# Mutational analysis of a minibinder designed against carboxymuconolactone decarboxylase

The target was a bacterial carboxymuconolactone decarboxylase.

Target sequence: MVRIAPVEEPFPPKIEALFARMVPPGLPPLRVLRTIARNRQMAHAMSEWMGYELSTSLSVDLRAREIVIGRTCALCGCEYQWGLHMAVWSERARLTGEQMRSIAHGSSADPCWCEPRDRLLVELAEQLHRDSDVDDRLWGELAGHFDEGQVLDLLALCGWYHTVSFIVRAARVEPEPGLTRFADVAVP

Starting binder sequence: GLEKLIKMLKKLIKMLEKVIEKGGEEEVEKVQIIHTGIMLIIRRMEKIIKKGDPSEEDVKEAKELIKEFYDLLEDNKDYIEKIDNNAKN

Computed backbone of the complex, before any changes:
């Protein structure tokens, strides 16, 4: 049962102004956004990071972004956010079905992670979720692929999607139609 | 039908991706938001088509998706026209 009800139409003027910055005209705002909008000032602050992470100013490419986001959301059990990202960006991020399955249900040890860079990204999300830290070996290997600014973006992305996952799961945000489901990628 | 609409939406997606690769920060943000909306419309249409035996509720949803698509085009027509003109180049 939903714990924090999303805002509903008709939206108050300040909420409409918030959504105008974040949602294309003619499309309904996602339930996660309508839930976050219950705290309008927090939603505004969150929208600034969302704009940055979706922009070309983000220091890592789309594939790296989506690997760490997807793995973080899956580890948090947040099917809503994992499914949104897989539905919208997996094809452009060039994630194979096996990689999507591994992100949802597997681990960095799965053979579908042929490229060292990608395997390290999956492992990064796993260590951060388990330990809230990165051990010296993984840190050293990441430094071979990413500069300090890129590592900061990767750390921030993992942290941010824990925040998103907490909100979605604890508030019991209901899934959107059209999202990819964990079961959609479980079939061999 | 719905399959023809999906093909048209996928062509628009490819044009949006070109703008994402070449546009400035402001254009990329708006194009990404439009891209997200269209991808979710496409995924919903695909789920309806894959059923193969649509229910009355599926037909209602398909009509709503068609309306959402045309509303998206009208509300963003300046960006759509810009993208369409650039896609042939």
């Amino acid at each position: 049962m939903v714990r924090i009800a999303p805002v509903e139409e008709p939206f108050p003027p300040k909420i409409e102004a918030l959504f105008a910055r974040m949602v294309p005209p003619g499309l309904p705002p996602l339930r996660v956004l309508r839930t976050i909008a219950r705290n309008r000032q927090m939603a505004h602050a969150m929208s600034e990071w969302m704009g940055y992470e979706l922009s070309t100013s983000l220091s890592v490419d789309l594939r790296a972004r989506e690997i760490v986001i997807g793995r973080t959301c899956a580890l948090c059990g947040c099917e809503y956010q994992w499914g949104l990202h897989m539905a919208v960006w997996s094809e452009r991020a060039r994630l194979t079905g096996e990689q999507m399955r591994s992100i949802a249900h597997g681990s960095s040890a799965d053979p579908c992670w042929c490229e060292p860079r990608d395997r390290l990204l999956v492992e990064l999300a796993e260590q951060l979720h388990r330990d809230s830290d990165v051990d010296d070996r993984l840190w050293g290997e990441l430094a071979g692929h990413f500069d300090e600014g890129q590592v900061l973006d990767l750390l921030a992305l993992c942290g941010w999607y824990h925040t998103v996952s907490f909100i979605v799961r604890a508030a019991r945000v209901e899934p959107e139609p059209g999202l990819t489901r964990f079961a959609d990628v479980a079939v061999p | 039908g719905l399959e023809k609409l999906i093909k048209m939406l996928k062509k628009l997606i490819k044009m949006l991706e070109k703008v994402i690769e070449k546009g400035g920060e402001e254009e990329v943000e708006k194009v990404q938001i439009i891209h997200t909306g269209i991808m979710l419309i496409i995924r919903r249409m695909e789920k309806i088509i894959k059923k193969g035996d649509p229910s009355e509720e599926d037909v209602k949803e398909a009509k709503e998706l068609i309306k959402e698509f045309y509303d998206l085009l009208e509300d963003n027509k300046d960006y759509i026209e810009k993208i369409d003109n650039n896609a042939k180049n």

All structures and binding changes were computational predictions, and none was measured.

## 1. E29W

Binder E29, in helix 2, lay just within reach of target R21 and G51. Following E29W, the binder was predicted to bind about as tightly as the starting design, which remained the running best. W29 packed against target R21, M22, G51 and L54, but contacts changed elsewhere, and binder R43 lost its salt bridge to target E91. Gains and losses may have cancelled.

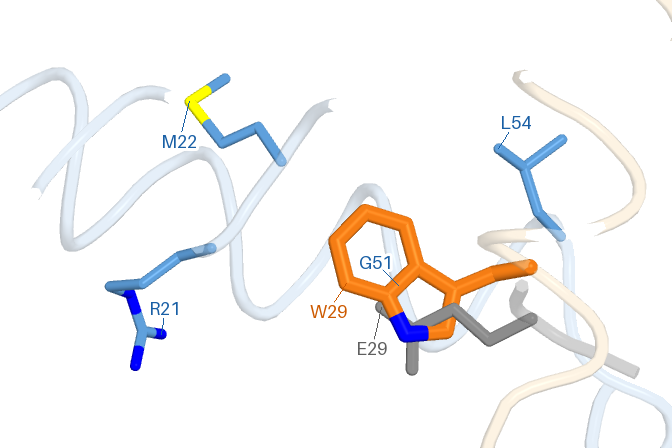
E29W is shown with the old side chain in gray, the new in orange, and target R21, M22, G51 and L54 in blue. Here and below, any dashes link polar atoms that lie close in one sampled model; the discussion ignores those that don't recur across predictions.

## 2. E25L+Q32Y+T36F

Binder E25 contacted target S55 and S57, Q32 hydrogen-bonded to the target L54 backbone, and T36 rested against target V88. Predicted binding by this mutant trailed that of the running best. No reliable complex emerged. The two aromatic rings may have crowded helix 2 against the target, although neither was tested alone.

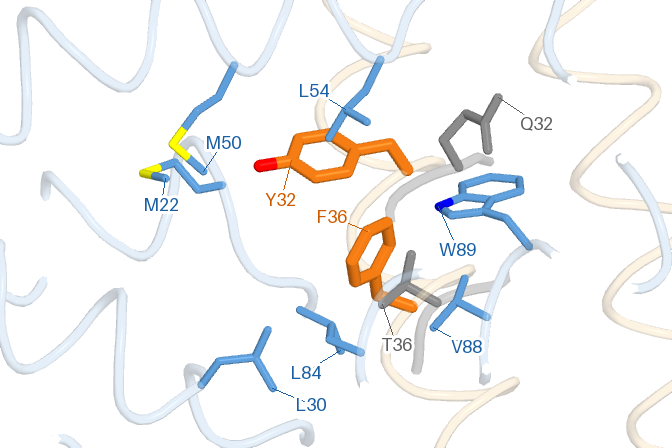
Q32Y and T36F are shown with target M22, L54, L84, V88 and W89.

## 3. E17A+E25Y+Q32K

Binder E17 lay against target R92, while E25 and Q32 hydrogen-bonded to target S57 and the L54 backbone, respectively. The mutant's computed affinity was lower than that of the running best. Its placement was uncertain, but removing an acid and adding a lysine near target R92 may have been electrostatically unfavorable.

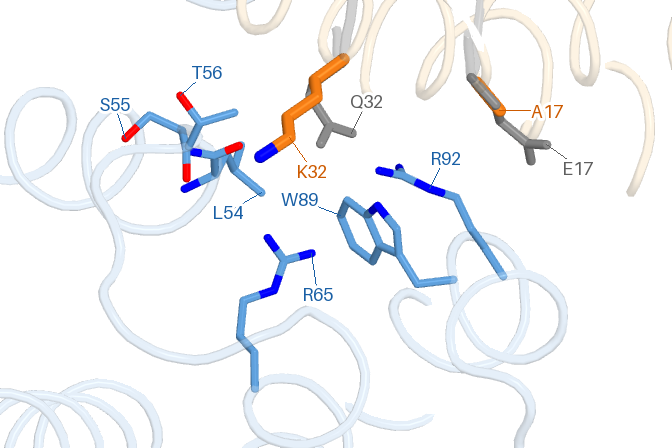
Q32K and E17A are overlaid on the earlier pose, with target L54, R65, W89 and R92.

## 4. E17D+L40K+K47G

Binder E17 touched target R92, L40 packed against target L84 and V88, and K47 hydrogen-bonded to the target L179 backbone. The combination was predicted to be affinity-reducing, and its binding mode was unresolved. Placing a charge against two hydrophobic target residues was one plausible cause, and losing the K47 side chain another.

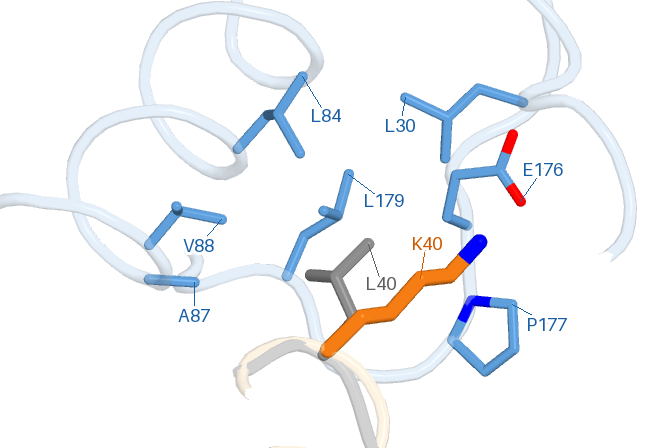
L40K is overlaid on the earlier pose, with target L30, L84, A87 and V88.

## 5. E17A+E29Y+E68K

Binder E17 contacted target R92, E29 grazed target R21 and G51, and E68 had no consistent target partner. Incorporating these mutations was predicted to reduce affinity. Together they made the binder's net charge more positive, but without a dependable structure, contacts could not explain the decline.

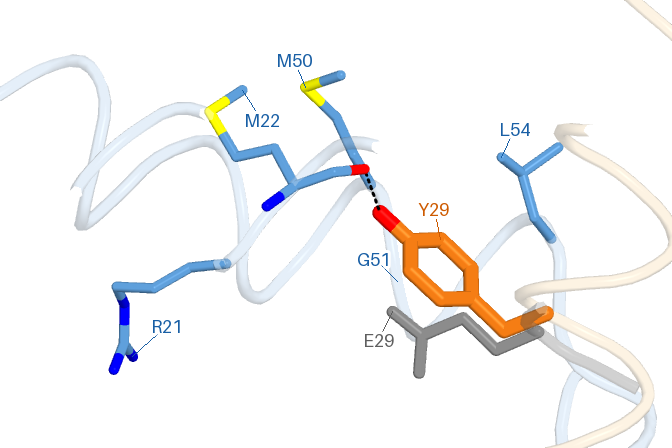
E29Y is shown with target R21, M22, M50, G51 and L54.

## 6. I33T+R43E+L72Y

Binder I33 lay along target M22, V23 and P24, and L72 touched target L27. Binder R43 formed a salt bridge with target E91 and a hydrogen bond to the A87 backbone. Following these mutations, the binder was expected to bind less tightly. It could not be placed with confidence. Repulsion between binder E43 and target E91 was a reasonable suspect, though it was not isolated.

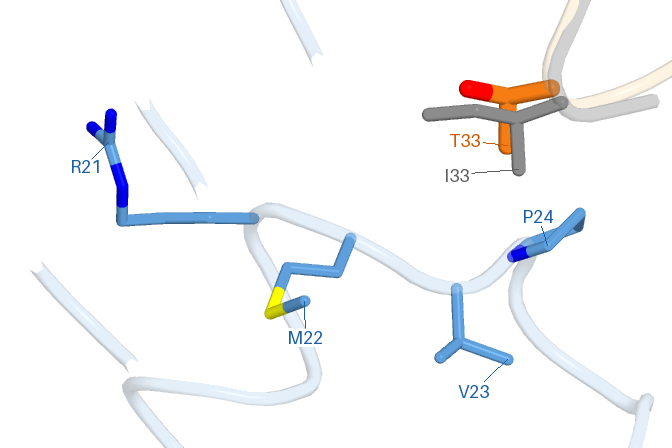
I33T is overlaid on the earlier pose, with target R21, M22, V23 and P24.

## 7. E29R+R44N+L72F

Binder E29 skimmed target R21 and G51, R44 rested on target P177 and G178, and L72 met target L27. Modelled binding fell behind that of the running best, still the starting design. The geometry was uncertain, although the shorter N44 might have lost reach, and R29 might have been repelled by target R21.

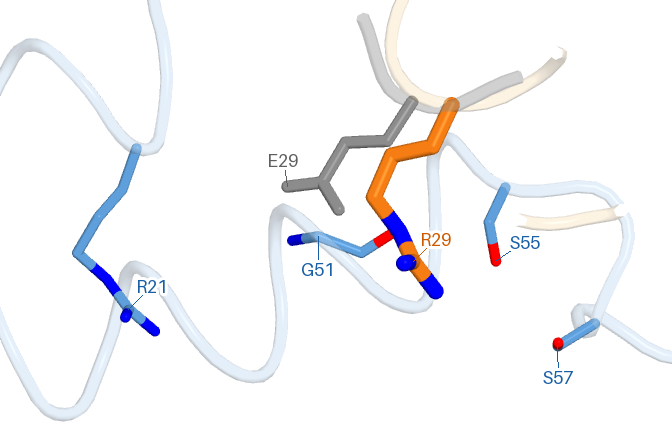
E29R is shown with target R21, G51, S55 and S57.

## 8. H35Y+D75G

Binder H35, in helix 2, touched target V88, and D75, in helix 3, touched target P25. Predicted affinity was far higher, and this mutant became the running best. Y35 packed against target V88, W89 and R92, whereas G75 only brushed target P25. Binder Q32 also gained contact with target W89, and D71 with target G26. The larger ring plausibly covered this partly hydrophobic patch better, but its contribution was not separated from that of D75G.

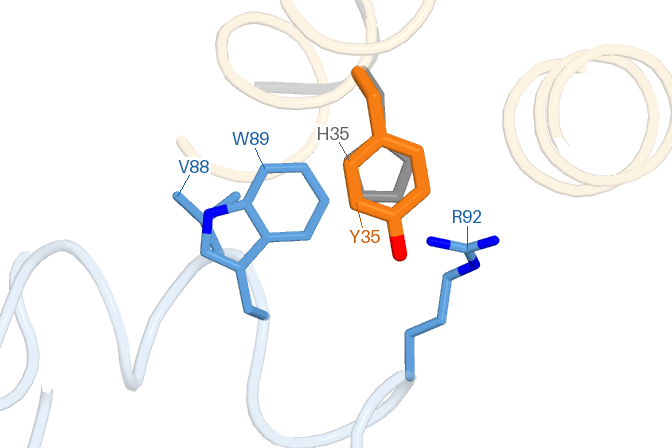
H35Y is shown with target V88, W89 and R92.

## 9. E25T

Binder E25, in helix 2, hydrogen-bonded to target S57. E25T was predicted to be affinity-neutral and was not retained. T25 made only glancing contact with target T56 and S57, and binder Q32 and Y35 lost their packing against target W89. The glutamate's hydrogen bond appeared dispensable.

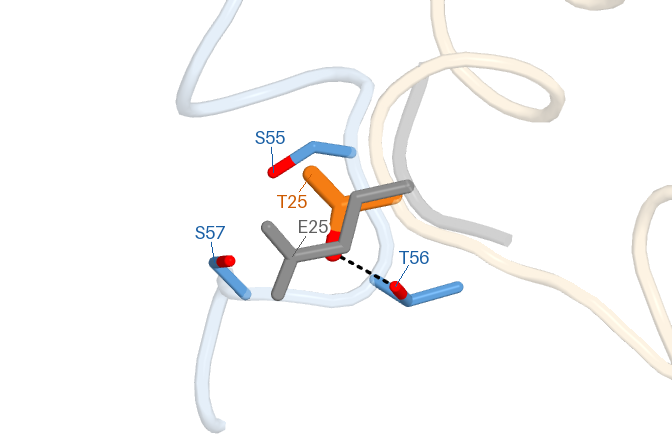
E25T is shown with target S55, T56 and S57.

## 10. E25S

Serine replaced the same binder glutamate, the partner of target S57. Incorporating E25S was predicted to leave affinity about the same, and the running best was kept. S25 lightly touched target S55, T56 and S57, again suggesting that this polar stretch did not require a charged partner.

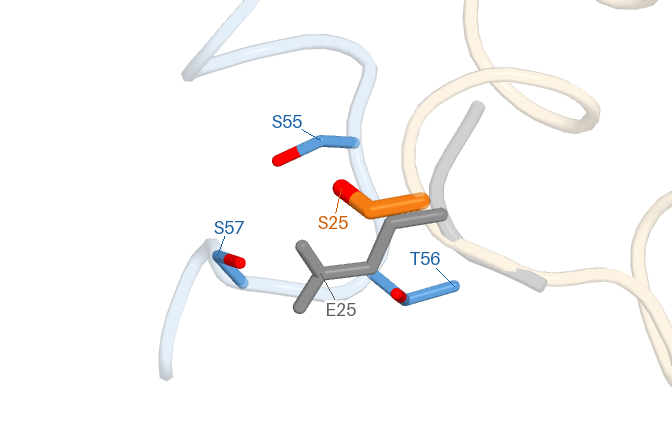
E25S is shown with target S55, T56 and S57.

## 11. I20V+N76D

Binder I20 packed against target R92, and N76 rested on target P25 and hydrogen-bonded to its backbone. Following I20V+N76D, the binder was predicted to bind less tightly. Both positions retained only marginal contact. Valine is shorter than isoleucine, and aspartate cannot donate a hydrogen bond to a backbone carbonyl as asparagine can, so either mutation could have contributed.

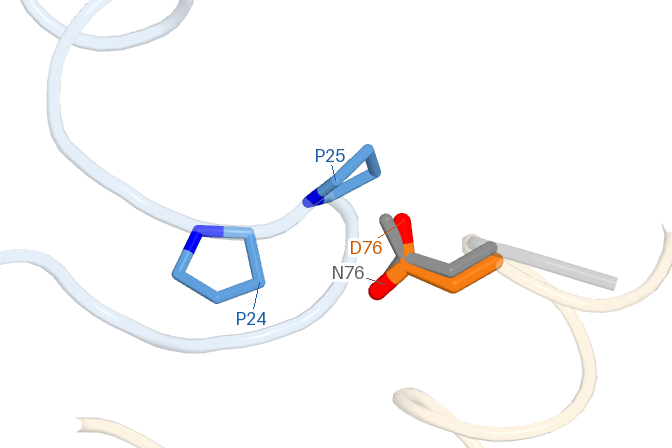
N76D is shown with target P24 and P25.

## 12. Q32S

Binder Q32 hydrogen-bonded to the target L54 backbone and packed against target L54 and W89. Predicted binding by Q32S surpassed that of the running best, and the mutation was carried forward. S32 kept both packing partners without the hydrogen bond, while binder Y35 lost its packing against target R92. The contacts alone did not explain the gain, though a smaller side chain may have fitted more easily.

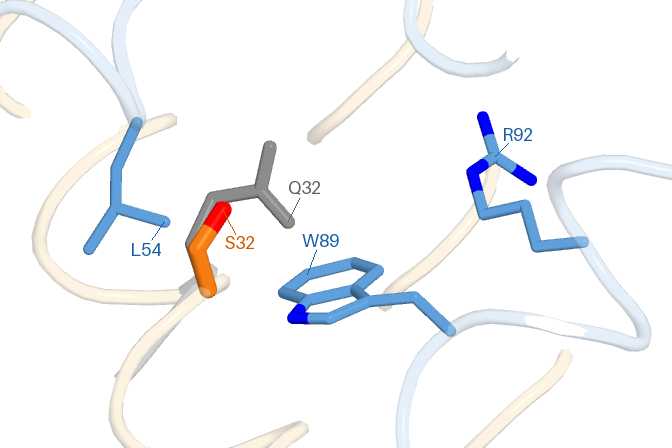
Q32S is shown with target L54, W89 and R92.

## 13. E17D+E25N+D71N

Binder E17 formed a salt bridge with target R92, E25 hydrogen-bonded to target S57, and D71 touched target G26. Computed affinity was higher, making this mutant the running best. D17 and N71 preserved the earlier contacts, while N25 hydrogen-bonded to target S55, T56 and S57, including backbone atoms of the last two. An amide, which both donates and accepts hydrogen bonds, probably suited this hydroxyl-rich stretch, although E25N was not tested alone.

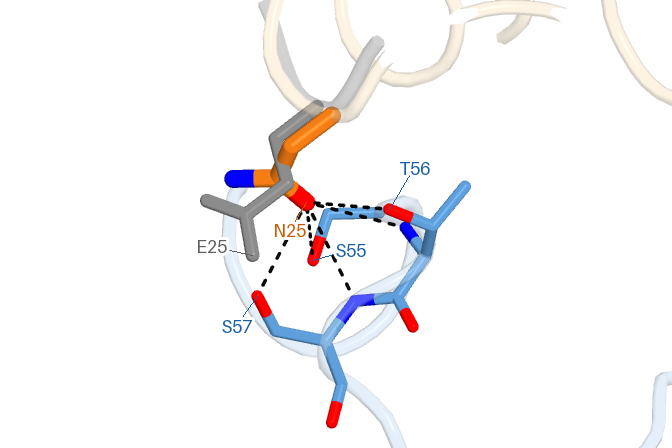
E25N is shown with target S55, T56 and S57.

## 14. I33K

Binder I33 packed along target M22, V23 and P24. I33K was modelled as affinity-neutral and was not adopted. K33 hydrogen-bonded to the target R21 backbone and lay against target P24 and L54. Binder Y35 lost its packing against target V88, as did I41 and E68 against target L27. Lysine's aliphatic stem and new hydrogen bond may have offset these losses.

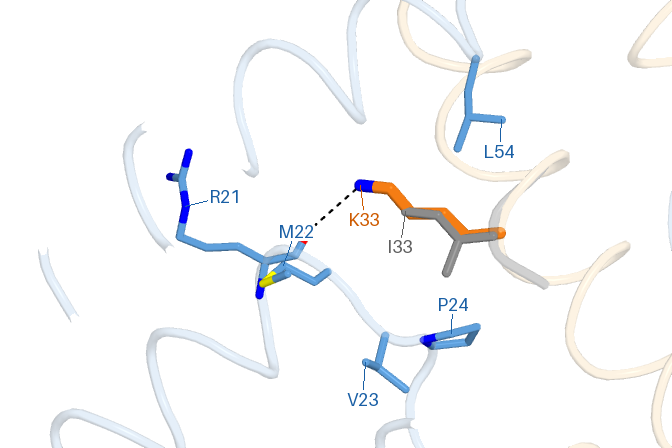
I33K is shown with target R21, M22, V23, P24 and L54.

## 15. L40E+K47E+E68K

Binder L40 sat against target L84 and V88, K47 engaged target G178 and the L179 backbone, and E68 touched target L27. Incorporating these mutations was predicted to reduce affinity greatly, and no trustworthy complex was obtained. As in mutant 4, a charge replaced the hydrophobic L40 while the K47 hydrogen-bond donor was removed, so the two likely costs could not be distinguished.

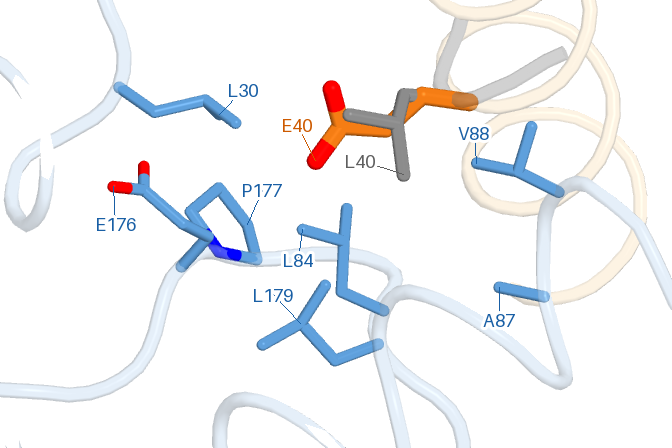
L40E is overlaid on the earlier pose, with target L30, L84, A87 and V88.

## 16. D17M+S32A+G37A

Binder D17 formed a salt bridge with target R92, and G37 grazed target L27. In the running best, S32 hydrogen-bonded to the target L54 backbone and packed against target L54 and W89. Following these mutations, the binder was expected to bind far less tightly. M17 touched target R92 without a salt bridge, A32 kept only its packing against target L54, and A37 met target L27, which binder I41 no longer packed against. Lost polar interactions or the added methyl at position 37 may have been responsible.

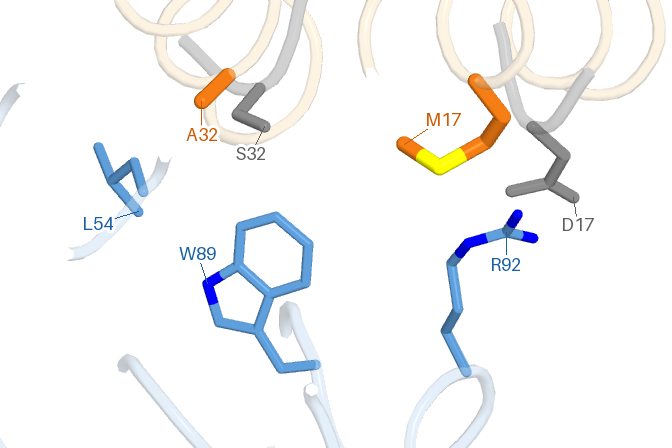
S32A and D17M are shown with target L54, W89 and R92.

## 17. I34L+E61F+E68Q

Binder I34 and E61 lightly touched target P24 and P177, respectively, and E68 packed against target L27. Predicted binding surpassed that of the running best, and all three mutations were retained. L34 still only brushed target P24, and neither F61 nor Q68 held a persistent target contact. The binder shifted, bringing M8 and M15 of helix 1 onto target L27 and P25, while D17 lost its salt bridge to target R92. The benefit was probably indirect and could not be assigned to one mutation.

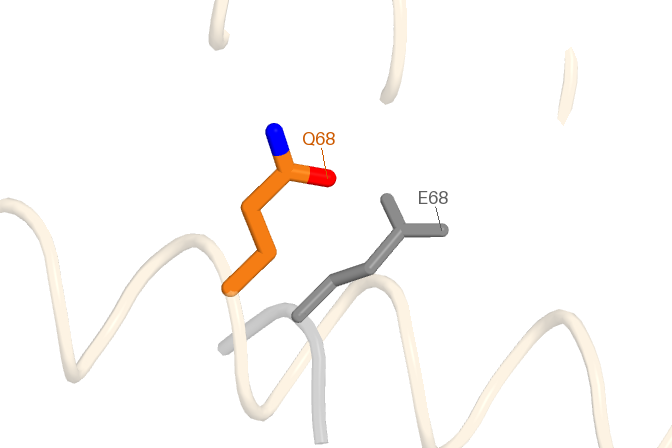
E68Q is shown with the previous binder overlaid on the new pose and no target residue near enough to draw.

## Final design and target preferences

Mutant 17 was the best design overall, with a confidently modelled interface and far better predicted binding than the starting design. It carried E17D+E25N+Q32S+I34L+H35Y+E61F+E68Q+D71N+D75G.

Final binder sequence: GLEKLIKMLKKLIKMLDKVIEKGGNEEVEKVSILYTGIMLIIRRMEKIIKKGDPSEEDVKFAKELIKQFYNLLEGNKDYIEKIDNNAKN

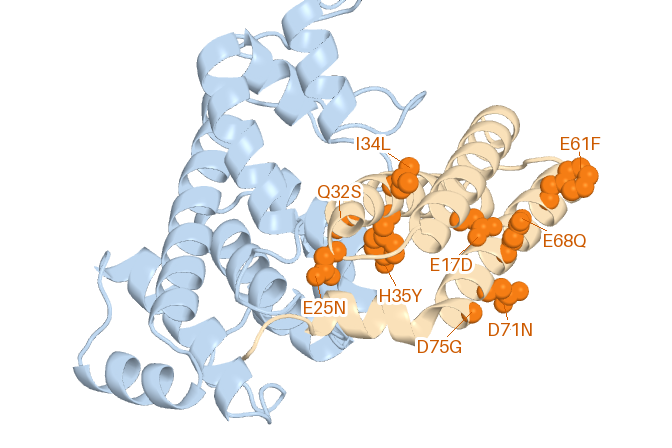
The final complex is shown with the target in pale blue, the binder in pale orange, and side chains that differ from the start as orange spheres.

The predictions favored an interface carried by binder helix 2. At its center, Y35, T36, M39 and L40 gathered around target V88, suggesting a preference for a large aromatic at position 35 and a hydrophobic side chain at 40. Toward one end, they favored neutral polar residues: a small serine at 32 beside target L54 and W89, the only gain traced to a single mutation, and asparagine at the more tolerant position 25. Toward the other end, long basic side chains were retained, with R43 pairing with target E91, and R44 and K47 reaching the target P177–L179 loop.

Nonpolar binder residues M8, L12, M15, I33 and I41 covered the target M22–L27 segment, although position 33 also accepted lysine. The binder's C-terminal region added salt bridges from E81, D84 and K88 to target R94, R92 and D147, respectively, which no mutant probed.

The predictions disfavored combinations that charged position 40 while replacing K47, reversed the charge of R43, or placed tyrosine, lysine or alanine at 32. They also disfavored I20V+N76D. Because each of these losses involved several mutations, they argued for caution at those positions without establishing the cost of any single change.